Student: The target is an ArnR1-like winged helix-turn-helix domain-containing protein: MDWDKYGFVSASKYRKKVVLALQKKPKTPKEIEEEVGYHLSHVSNTLGELSDEGIVRCLTEKRSKGRVYGLTKLGEEIAQQLVK

The starting nanobody, numbered sequentially, is: QVQLVESGGGSVQAGGSLRLSCAASGKISDDYIYGWFRQAPGKEREGVAALLSWSGSTYYADSVKGRFTVSLDNAKNTVYLQMNSLKPEDTALYYCAADDTSRDGGSGLDDAEYWGQGTQVTVSA

Predicted structure:
Amino acid sequence: MDWDKYGFVSASKYRKKVVLALQKKPKTPKEIEEEVGYHLSHVSNTLGELSDEGIVRCLTEKRSKGRVYGLTKLGEEIAQQLVK
Amino acid sequence: QVQLVESGGGSVQAGGSLRLSCAASGKISDDYIYGWFRQAPGKEREGVAALLSWSGSTYYADSVKGRFTVSLDNAKNTVYLQMNSLKPEDTALYYCAADDTSRDGGSGLDDAEYWGQGTQVTVSA
Repeated sequence: MDWDKYGFVSASKYRKKVVLALQKKPKTPKEIEEEVGYHLSHVSNTLGELSDEGIVRCLTEKRSKGRVYGLTKLGEEIAQQLVK
Repeated sequence: QVQLVESGGGSVQAGGSLRLSCAASGKISDDYIYGWFRQAPGKEREGVAALLSWSGSTYYADSVKGRFTVSLDNAKNTVYLQMNSLKPEDTALYYCAADDTSRDGGSGLDDAEYWGQGTQVTVSA
């Protein structure tokens, strides 16, 4: 477990909710917005932060519309720790 | 290093089936996301399917959902793409990609570090 990255996620309610939403399956930012209720721009910014830290990955081509994100193995480990 | 070798491409009539294989060799771990991409002449490369090796979770493009199935045989380190109910629109060069999610950088699967050479799928009307 990378406890620094765990701390990064757990320190933000936005990052926690986005990580947990992706635990079930890969999702678009819009699907995440519909599940967690945060504004789409906040969801997108949060995904960017998580991606920069290696917690999520874009699974589709980089072009714009409806990019799908999934948890990395690190992201899955963090999600599992969050729910303990 | 990881090497990816695709096989199973070919010509088939509409409504037919093909199974693509992507044999992975080298340093393999459970940190990888595997993907299938395709590129038709004159079009941009598009993601077809992805598989998260640690959880078995999958993603499919809407254009192939319900017709294509991605799977992983961990014992053989081989990723498969089962393609059913093929359409002429599925004609493309199909690539396997492997993304080591432990590496630095927030890149996506479409700029993964490892790619196969591609295998041609041609679907005639």

Tutor: All structures and binding effects here are predicted; none come from measurements.

Student: With arginine in place of Leu52 and asparagine in place of Asp110, does the binder bind more tightly than the starting design, our reference?

Tutor: No, predicted binding is far weaker, with no reliable pose. Leu52 in CDR2 lay against the target's Leu59, and Asp110 in CDR3 against its Glu61 and Lys62. Charging a greasy contact or removing an acid beside lysine could each hurt.

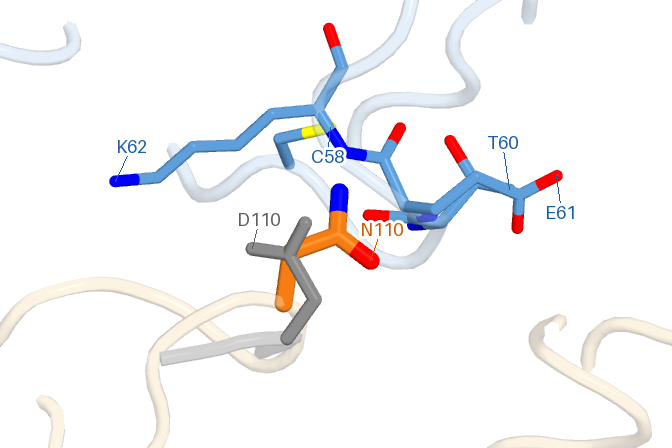
Asparagine in place of Asp110 near the target's Glu61 and Lys62, with old side chain gray, new orange and target blue. Here and below, any dashes link polar atoms that lie close in one sampled model; the text counts only contacts that most of the models share.

Student: Do phenylalanine in place of Tyr59 and glutamine in place of Thr101 affect binding?

Tutor: They seem to: modelled binding weakens greatly, leaving placement uncertain. Tyr59 in CDR2 touched the target's Thr60 and Val68, and Thr101 in CDR3 its Thr72. The lost hydroxyl on the ring and glutamine's length are both suspects.

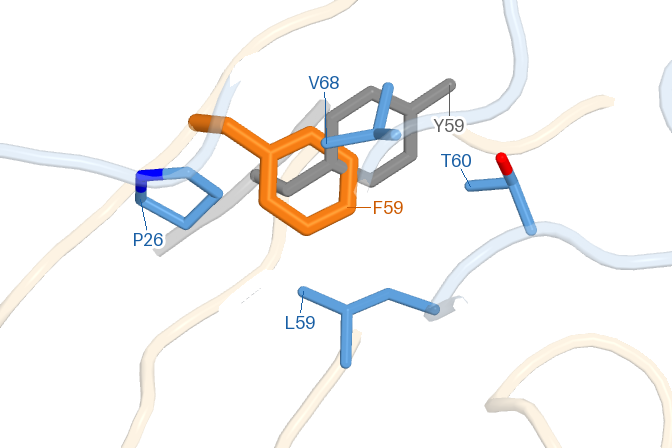
Phenylalanine in place of Tyr59, by the target's Thr60 and Val68.

Student: What follows from tyrosine in place of Asp31 and glycine in place of Leu109?

Tutor: Predicted binding becomes much weaker, without a dependable pose. Asp31 in CDR1 formed a salt bridge with the target's Lys73, while Leu109 in CDR3 covered its Leu59. Glycine offers no such cover, though either mutation could be responsible.

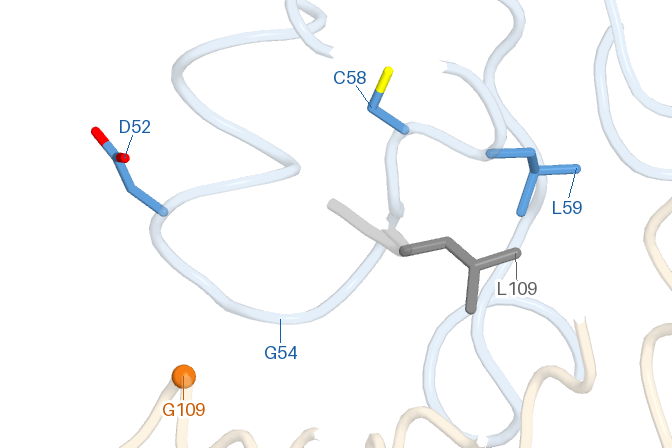
Glycine in place of Leu109, by the target's Cys58 and Leu59.

Student: Would asparagine in place of Asp30 and proline in place of Thr101 loosen the grip?

Tutor: Yes, the predicted grip loosens. Proline still touches the target's Thr72, but CDR1's now neutral residue 30 loses its salt bridge to Lys73. That loss may explain it, as may proline's rigidity.

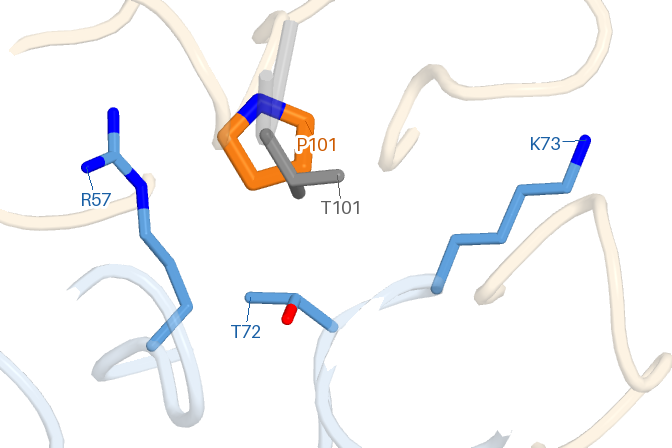
Proline in place of Thr101, by the target's Thr72 and Lys73.

Student: With leucine in place of Ser57 and asparagine in place of Asp110, is binding kept, gained or lost?

Tutor: Likely lost, heavily, and the pose becomes doubtful. Ser57 in CDR2 only grazed the target's Pro26. Both steps removing Asp110 fare badly, suggesting its charge matters, but neither isolates it.

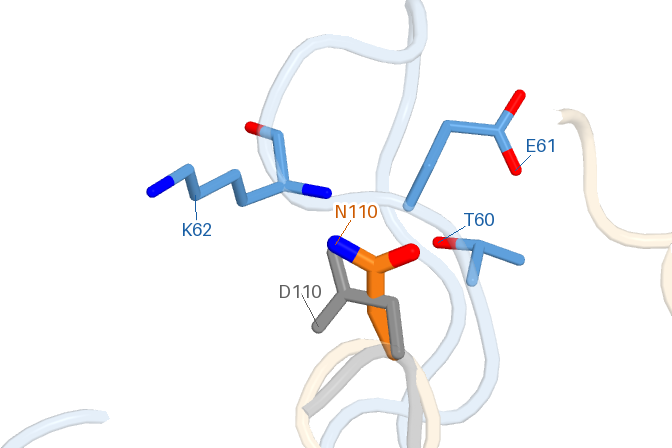
Asparagine in place of Asp110, by the target's Glu61 and Lys62.

Student: Does serine in place of Thr101 tighten binding?

Tutor: No, predicted binding is essentially unchanged. Serine trades contact with the target's Thr72 for a hydrogen bond to Lys73's backbone. Either small hydroxyl side chain apparently serves.

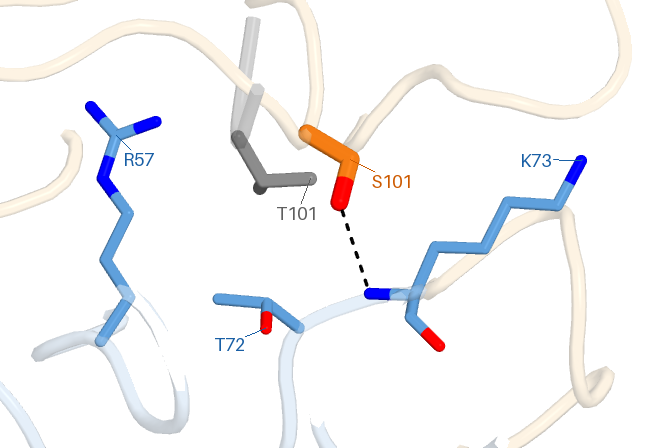
Serine in place of Thr101, by the target's Thr72 and Lys73.

Student: Tell me whether tryptophan in place of Tyr59 affects binding.

Tutor: It isn't predicted to. The larger ring keeps the target's Thr60 and Val68 and also reaches Pro26, without evident benefit. The starting design remains the reference.

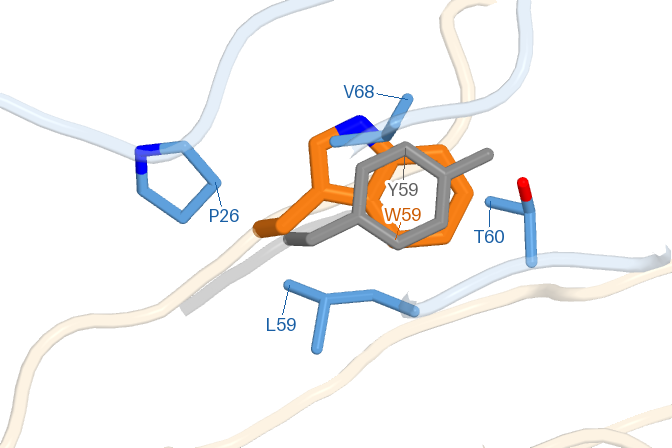
Tryptophan in place of Tyr59, by the target's Pro26, Thr60 and Val68.

Student: What comes of tyrosine in place of Trp54 and serine in place of Gly108?

Tutor: Predicted binding becomes much stronger, making this the reference. In CDR2, tryptophan lay against the target's Thr72, Lys73 and Glu76; tyrosine occupies that patch and adds a hydrogen bond to Leu71's backbone. In CDR3, serine settles against the target's Cys58, which glycine only brushed. Either could contribute.

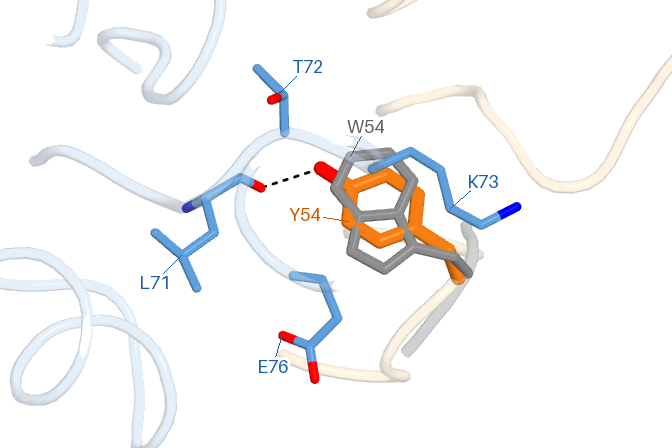
Tyrosine in place of Trp54, by the target's Leu71, Thr72, Lys73 and Glu76.

Student: Would tyrosine in place of Ser107 loosen the grip?

Tutor: No, the modelled grip tightens, and this becomes the reference. This CDR3 position exchanges a backbone hydrogen bond with the target's Cys58 for packing and hydrogen bonding with its Arg57. Aromatic rings often pair well with arginine's flat, charged tip.

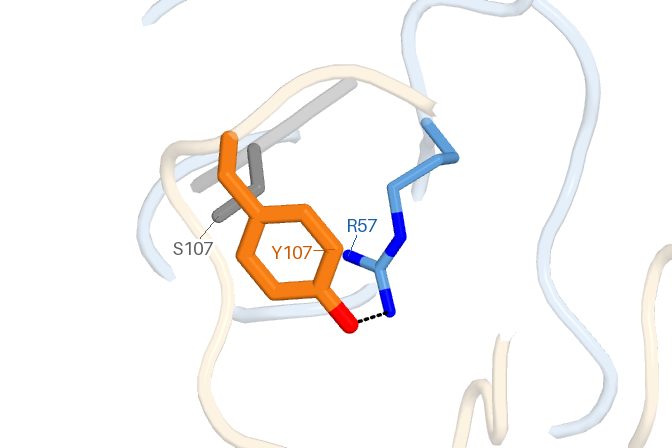
Tyrosine in place of Ser107, by the target's Arg57.

Student: What should I expect from isoleucine in place of Tyr54 and asparagine in place of Ser108?

Tutor: Likely a large loss of binding, with no trustworthy pose. Isoleucine cannot make tyrosine's hydrogen bond to the target's Leu71, and asparagine alters the contact with Cys58. Their effects can't be separated.

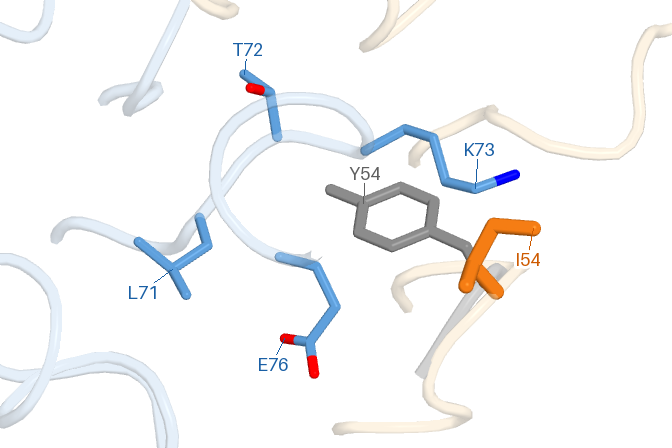
Isoleucine in place of Tyr54, by the target's Leu71 and Lys73.

Student: Do tryptophan in place of Tyr59 and valine in place of Tyr107 tighten binding?

Tutor: No, computed binding barely moves. Tryptophan retains the target's Pro26, Thr60 and Val68; valine touches Arg57 without the hydrogen bond. The ring at 107 seems dispensable, so we simply keep the reference.

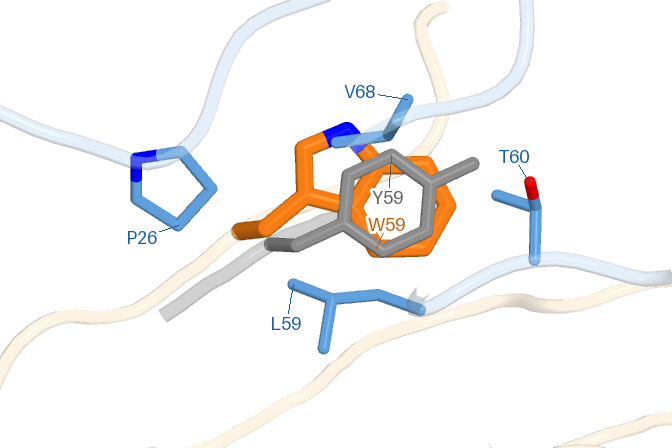
Tryptophan in place of Tyr59, by the target's Pro26, Thr60 and Val68.

Student: Do isoleucine in place of Tyr54 and leucine in place of Ser108 affect binding?

Tutor: They seem to: predicted binding weakens sharply, and no clear pose emerges. Ile54 recurs, implicating the loss of the ring and hydroxyl beside the target's Leu71, though leucine near Cys58 may also matter.

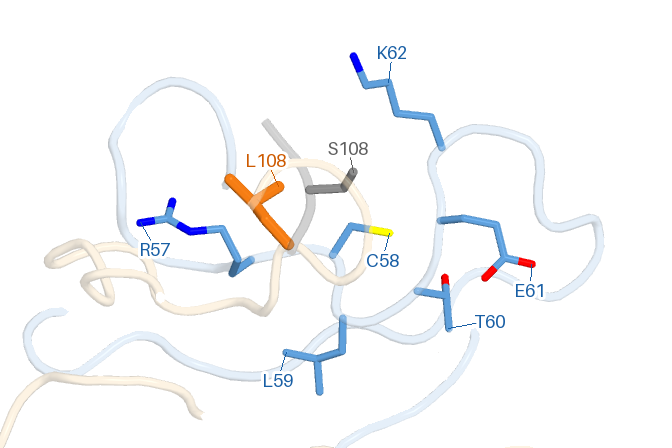
Leucine in place of Ser108, by the target's Cys58 and Thr60.

Student: What results from serine in place of Asp31 and leucine in place of Ser57?

Tutor: Predicted binding becomes stronger, and both mutations enter the reference. Serine gives up a salt bridge but still touches the target's Lys73, as does the binder's Asp30. Leucine extends serine's Pro26 contact to the target's Lys24 and Lys25, plausibly using their greasy stems. Neither earns sole credit, but Leu57 now looks less to blame for its earlier result.

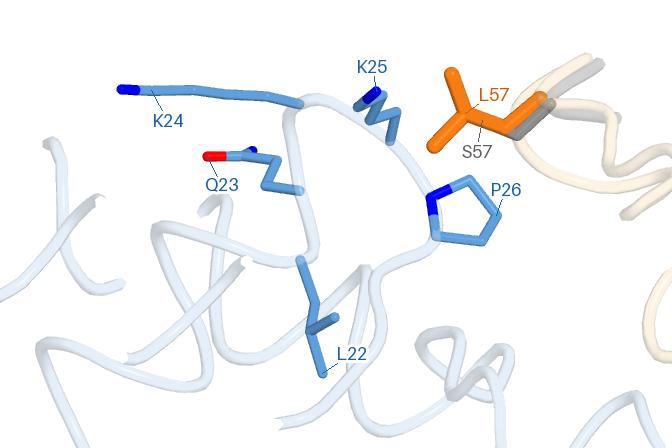
Leucine in place of Ser57, by the target's Lys24, Lys25 and Pro26.

Student: Would alanine in place of Tyr107 and lysine in place of Ser108 loosen the grip?

Tutor: No, the predicted grip holds, and the reference stays. Alanine leaves the target's Arg57 but hydrogen-bonds backbone to backbone with Cys58, perhaps compensating. Lysine preserves serine's Cys58 contact, so a long side chain can fit there.

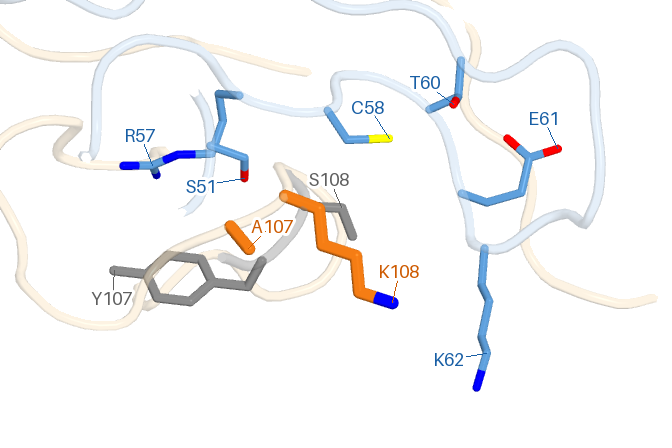
Alanine in place of Tyr107 and lysine in place of Ser108, by the target's Arg57 and Cys58.

Student: Does tryptophan in place of Tyr54 keep, gain or lose binding?

Tutor: It likely loses binding. Tryptophan still meets the target's Thr72, Lys73 and Glu76, but contact and hydrogen bonding with Leu71 vanish, and the binder's Leu57 slips off Lys25 and Pro26. This lone reversal supports tyrosine's own contribution, probably through its hydroxyl.

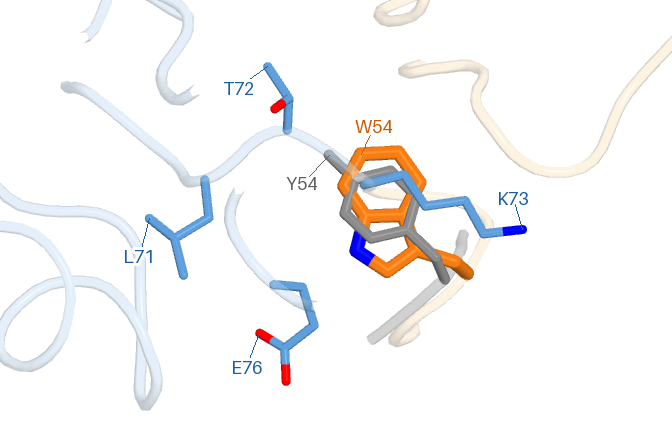
Tryptophan in place of Tyr54, by the target's Leu71, Thr72, Lys73 and Glu76.

Student: Do isoleucine in place of Ser31 and phenylalanine in place of Tyr107 tighten binding?

Tutor: No, predicted binding is far weaker, and placement unreliable. The old residues touched the target's Lys73 and Arg57, respectively. Since 107 accepts varied replacements, a bulky hydrophobe beside Lys73 is the likelier cause, though unproven.

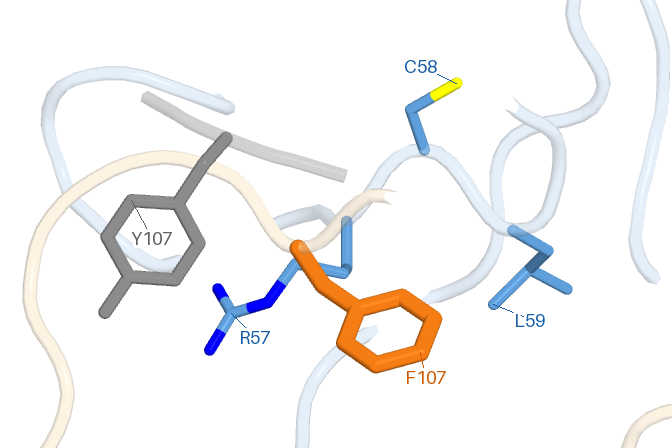
Phenylalanine in place of Tyr107, by the target's Arg57 and Cys58.

Student: Tell me whether histidine in place of Gly105 affects binding.

Tutor: It doesn't appear to in the predictions. Both residues merely skim the target near Arg57, so this CDR3 position probably offers a side chain little to hold.

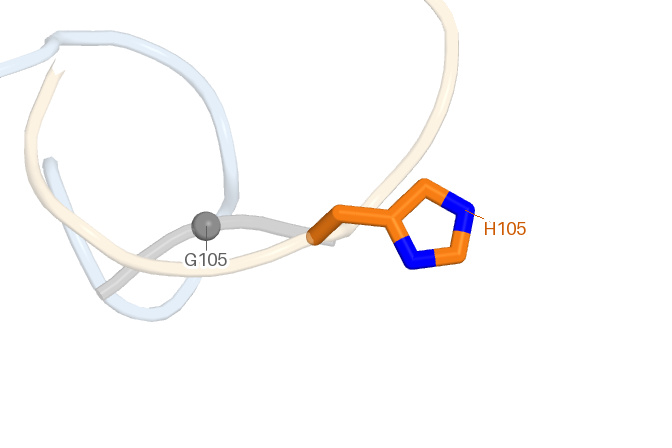
Histidine in place of Gly105, with no target residue close enough to draw.

Student: What consequence does glutamate in place of Tyr107 have?

Tutor: Essentially none for predicted binding. Glutamate forms no salt bridge with the target's Arg57; tyrosine's contact there gives way to the Cys58 backbone bond. Serine had that bond too, so contacts don't fully explain tyrosine's earlier advantage.

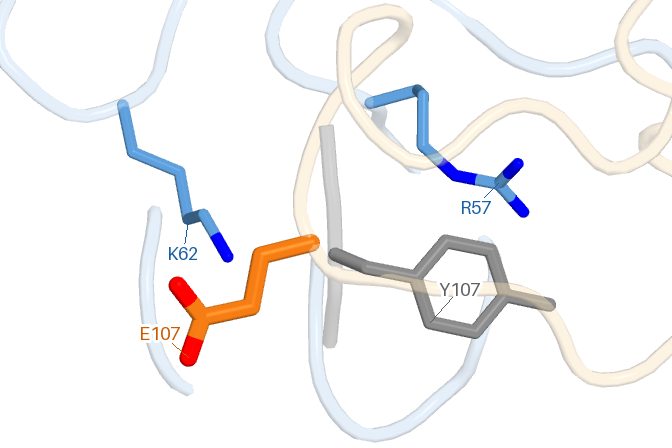
Glutamate in place of Tyr107, by the target's Arg57 and Lys62.

Student: Would glutamate in place of Thr101 loosen the grip?

Tutor: Yes, the predicted grip loosens greatly. Glutamate keeps threonine's hold on the target's Thr72 and Lys73, adding hydrogen bonds to Thr72 and Leu74's backbone. But the binder's Tyr54 loses Leu71, and its Ile33 loses Leu59. The longer side chain may displace better contacts.

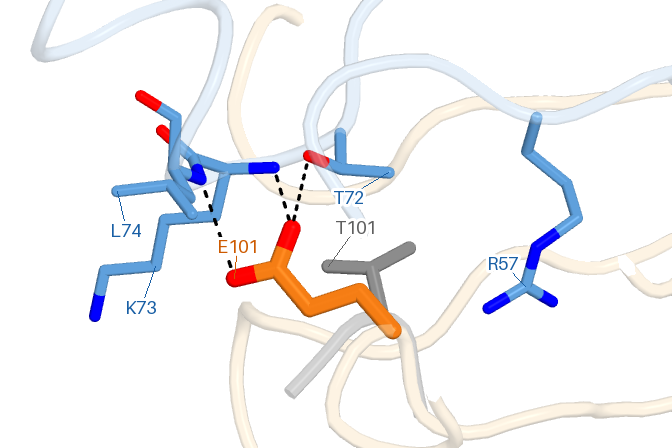
Glutamate in place of Thr101, by the target's Thr72, Lys73 and Leu74.

Student: Which design is best overall?

Tutor: The reference carrying Ser31, Tyr54, Leu57, Tyr107 and Ser108, confidently posed and predicted to bind far better than the start: QVQLVESGGGSVQAGGSLRLSCAASGKISDSYIYGWFRQAPGKEREGVAALLSYSGLTYYADSVKGRFTVSLDNAKNTVYLQMNSLKPEDTALYYCAADDTSRDGGYSLDDAEYWGQGTQVTVSA

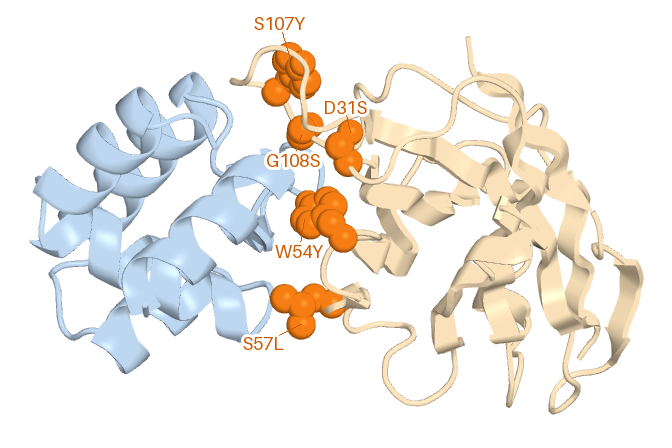
The final complex, target pale blue and binder pale orange, with mutated side chains as orange spheres.

Student: What does this target want from a binder?

Tutor: The predictions favor tyrosine at binder position 54, hydrogen-bonded to the target's Leu71 backbone, and threonine or serine at 101. They favor hydrophobic Ile33, Leu52 and Leu109 around the target's Leu59, tyrosine or tryptophan at binder position 59, and Leu57 paired with Ser31. Acidic Asp30, Asp99 and Asp110 look worth keeping near the target's Lys73, Arg57 and Lys62, although none is varied alone. Positions 105 and 107 are forgiving. The predictions disfavor tryptophan at 54 and long side chains at 101 and, less certainly, isoleucine at 54, bulky hydrophobes at 31, and charging or stripping the cover over the target's Leu59.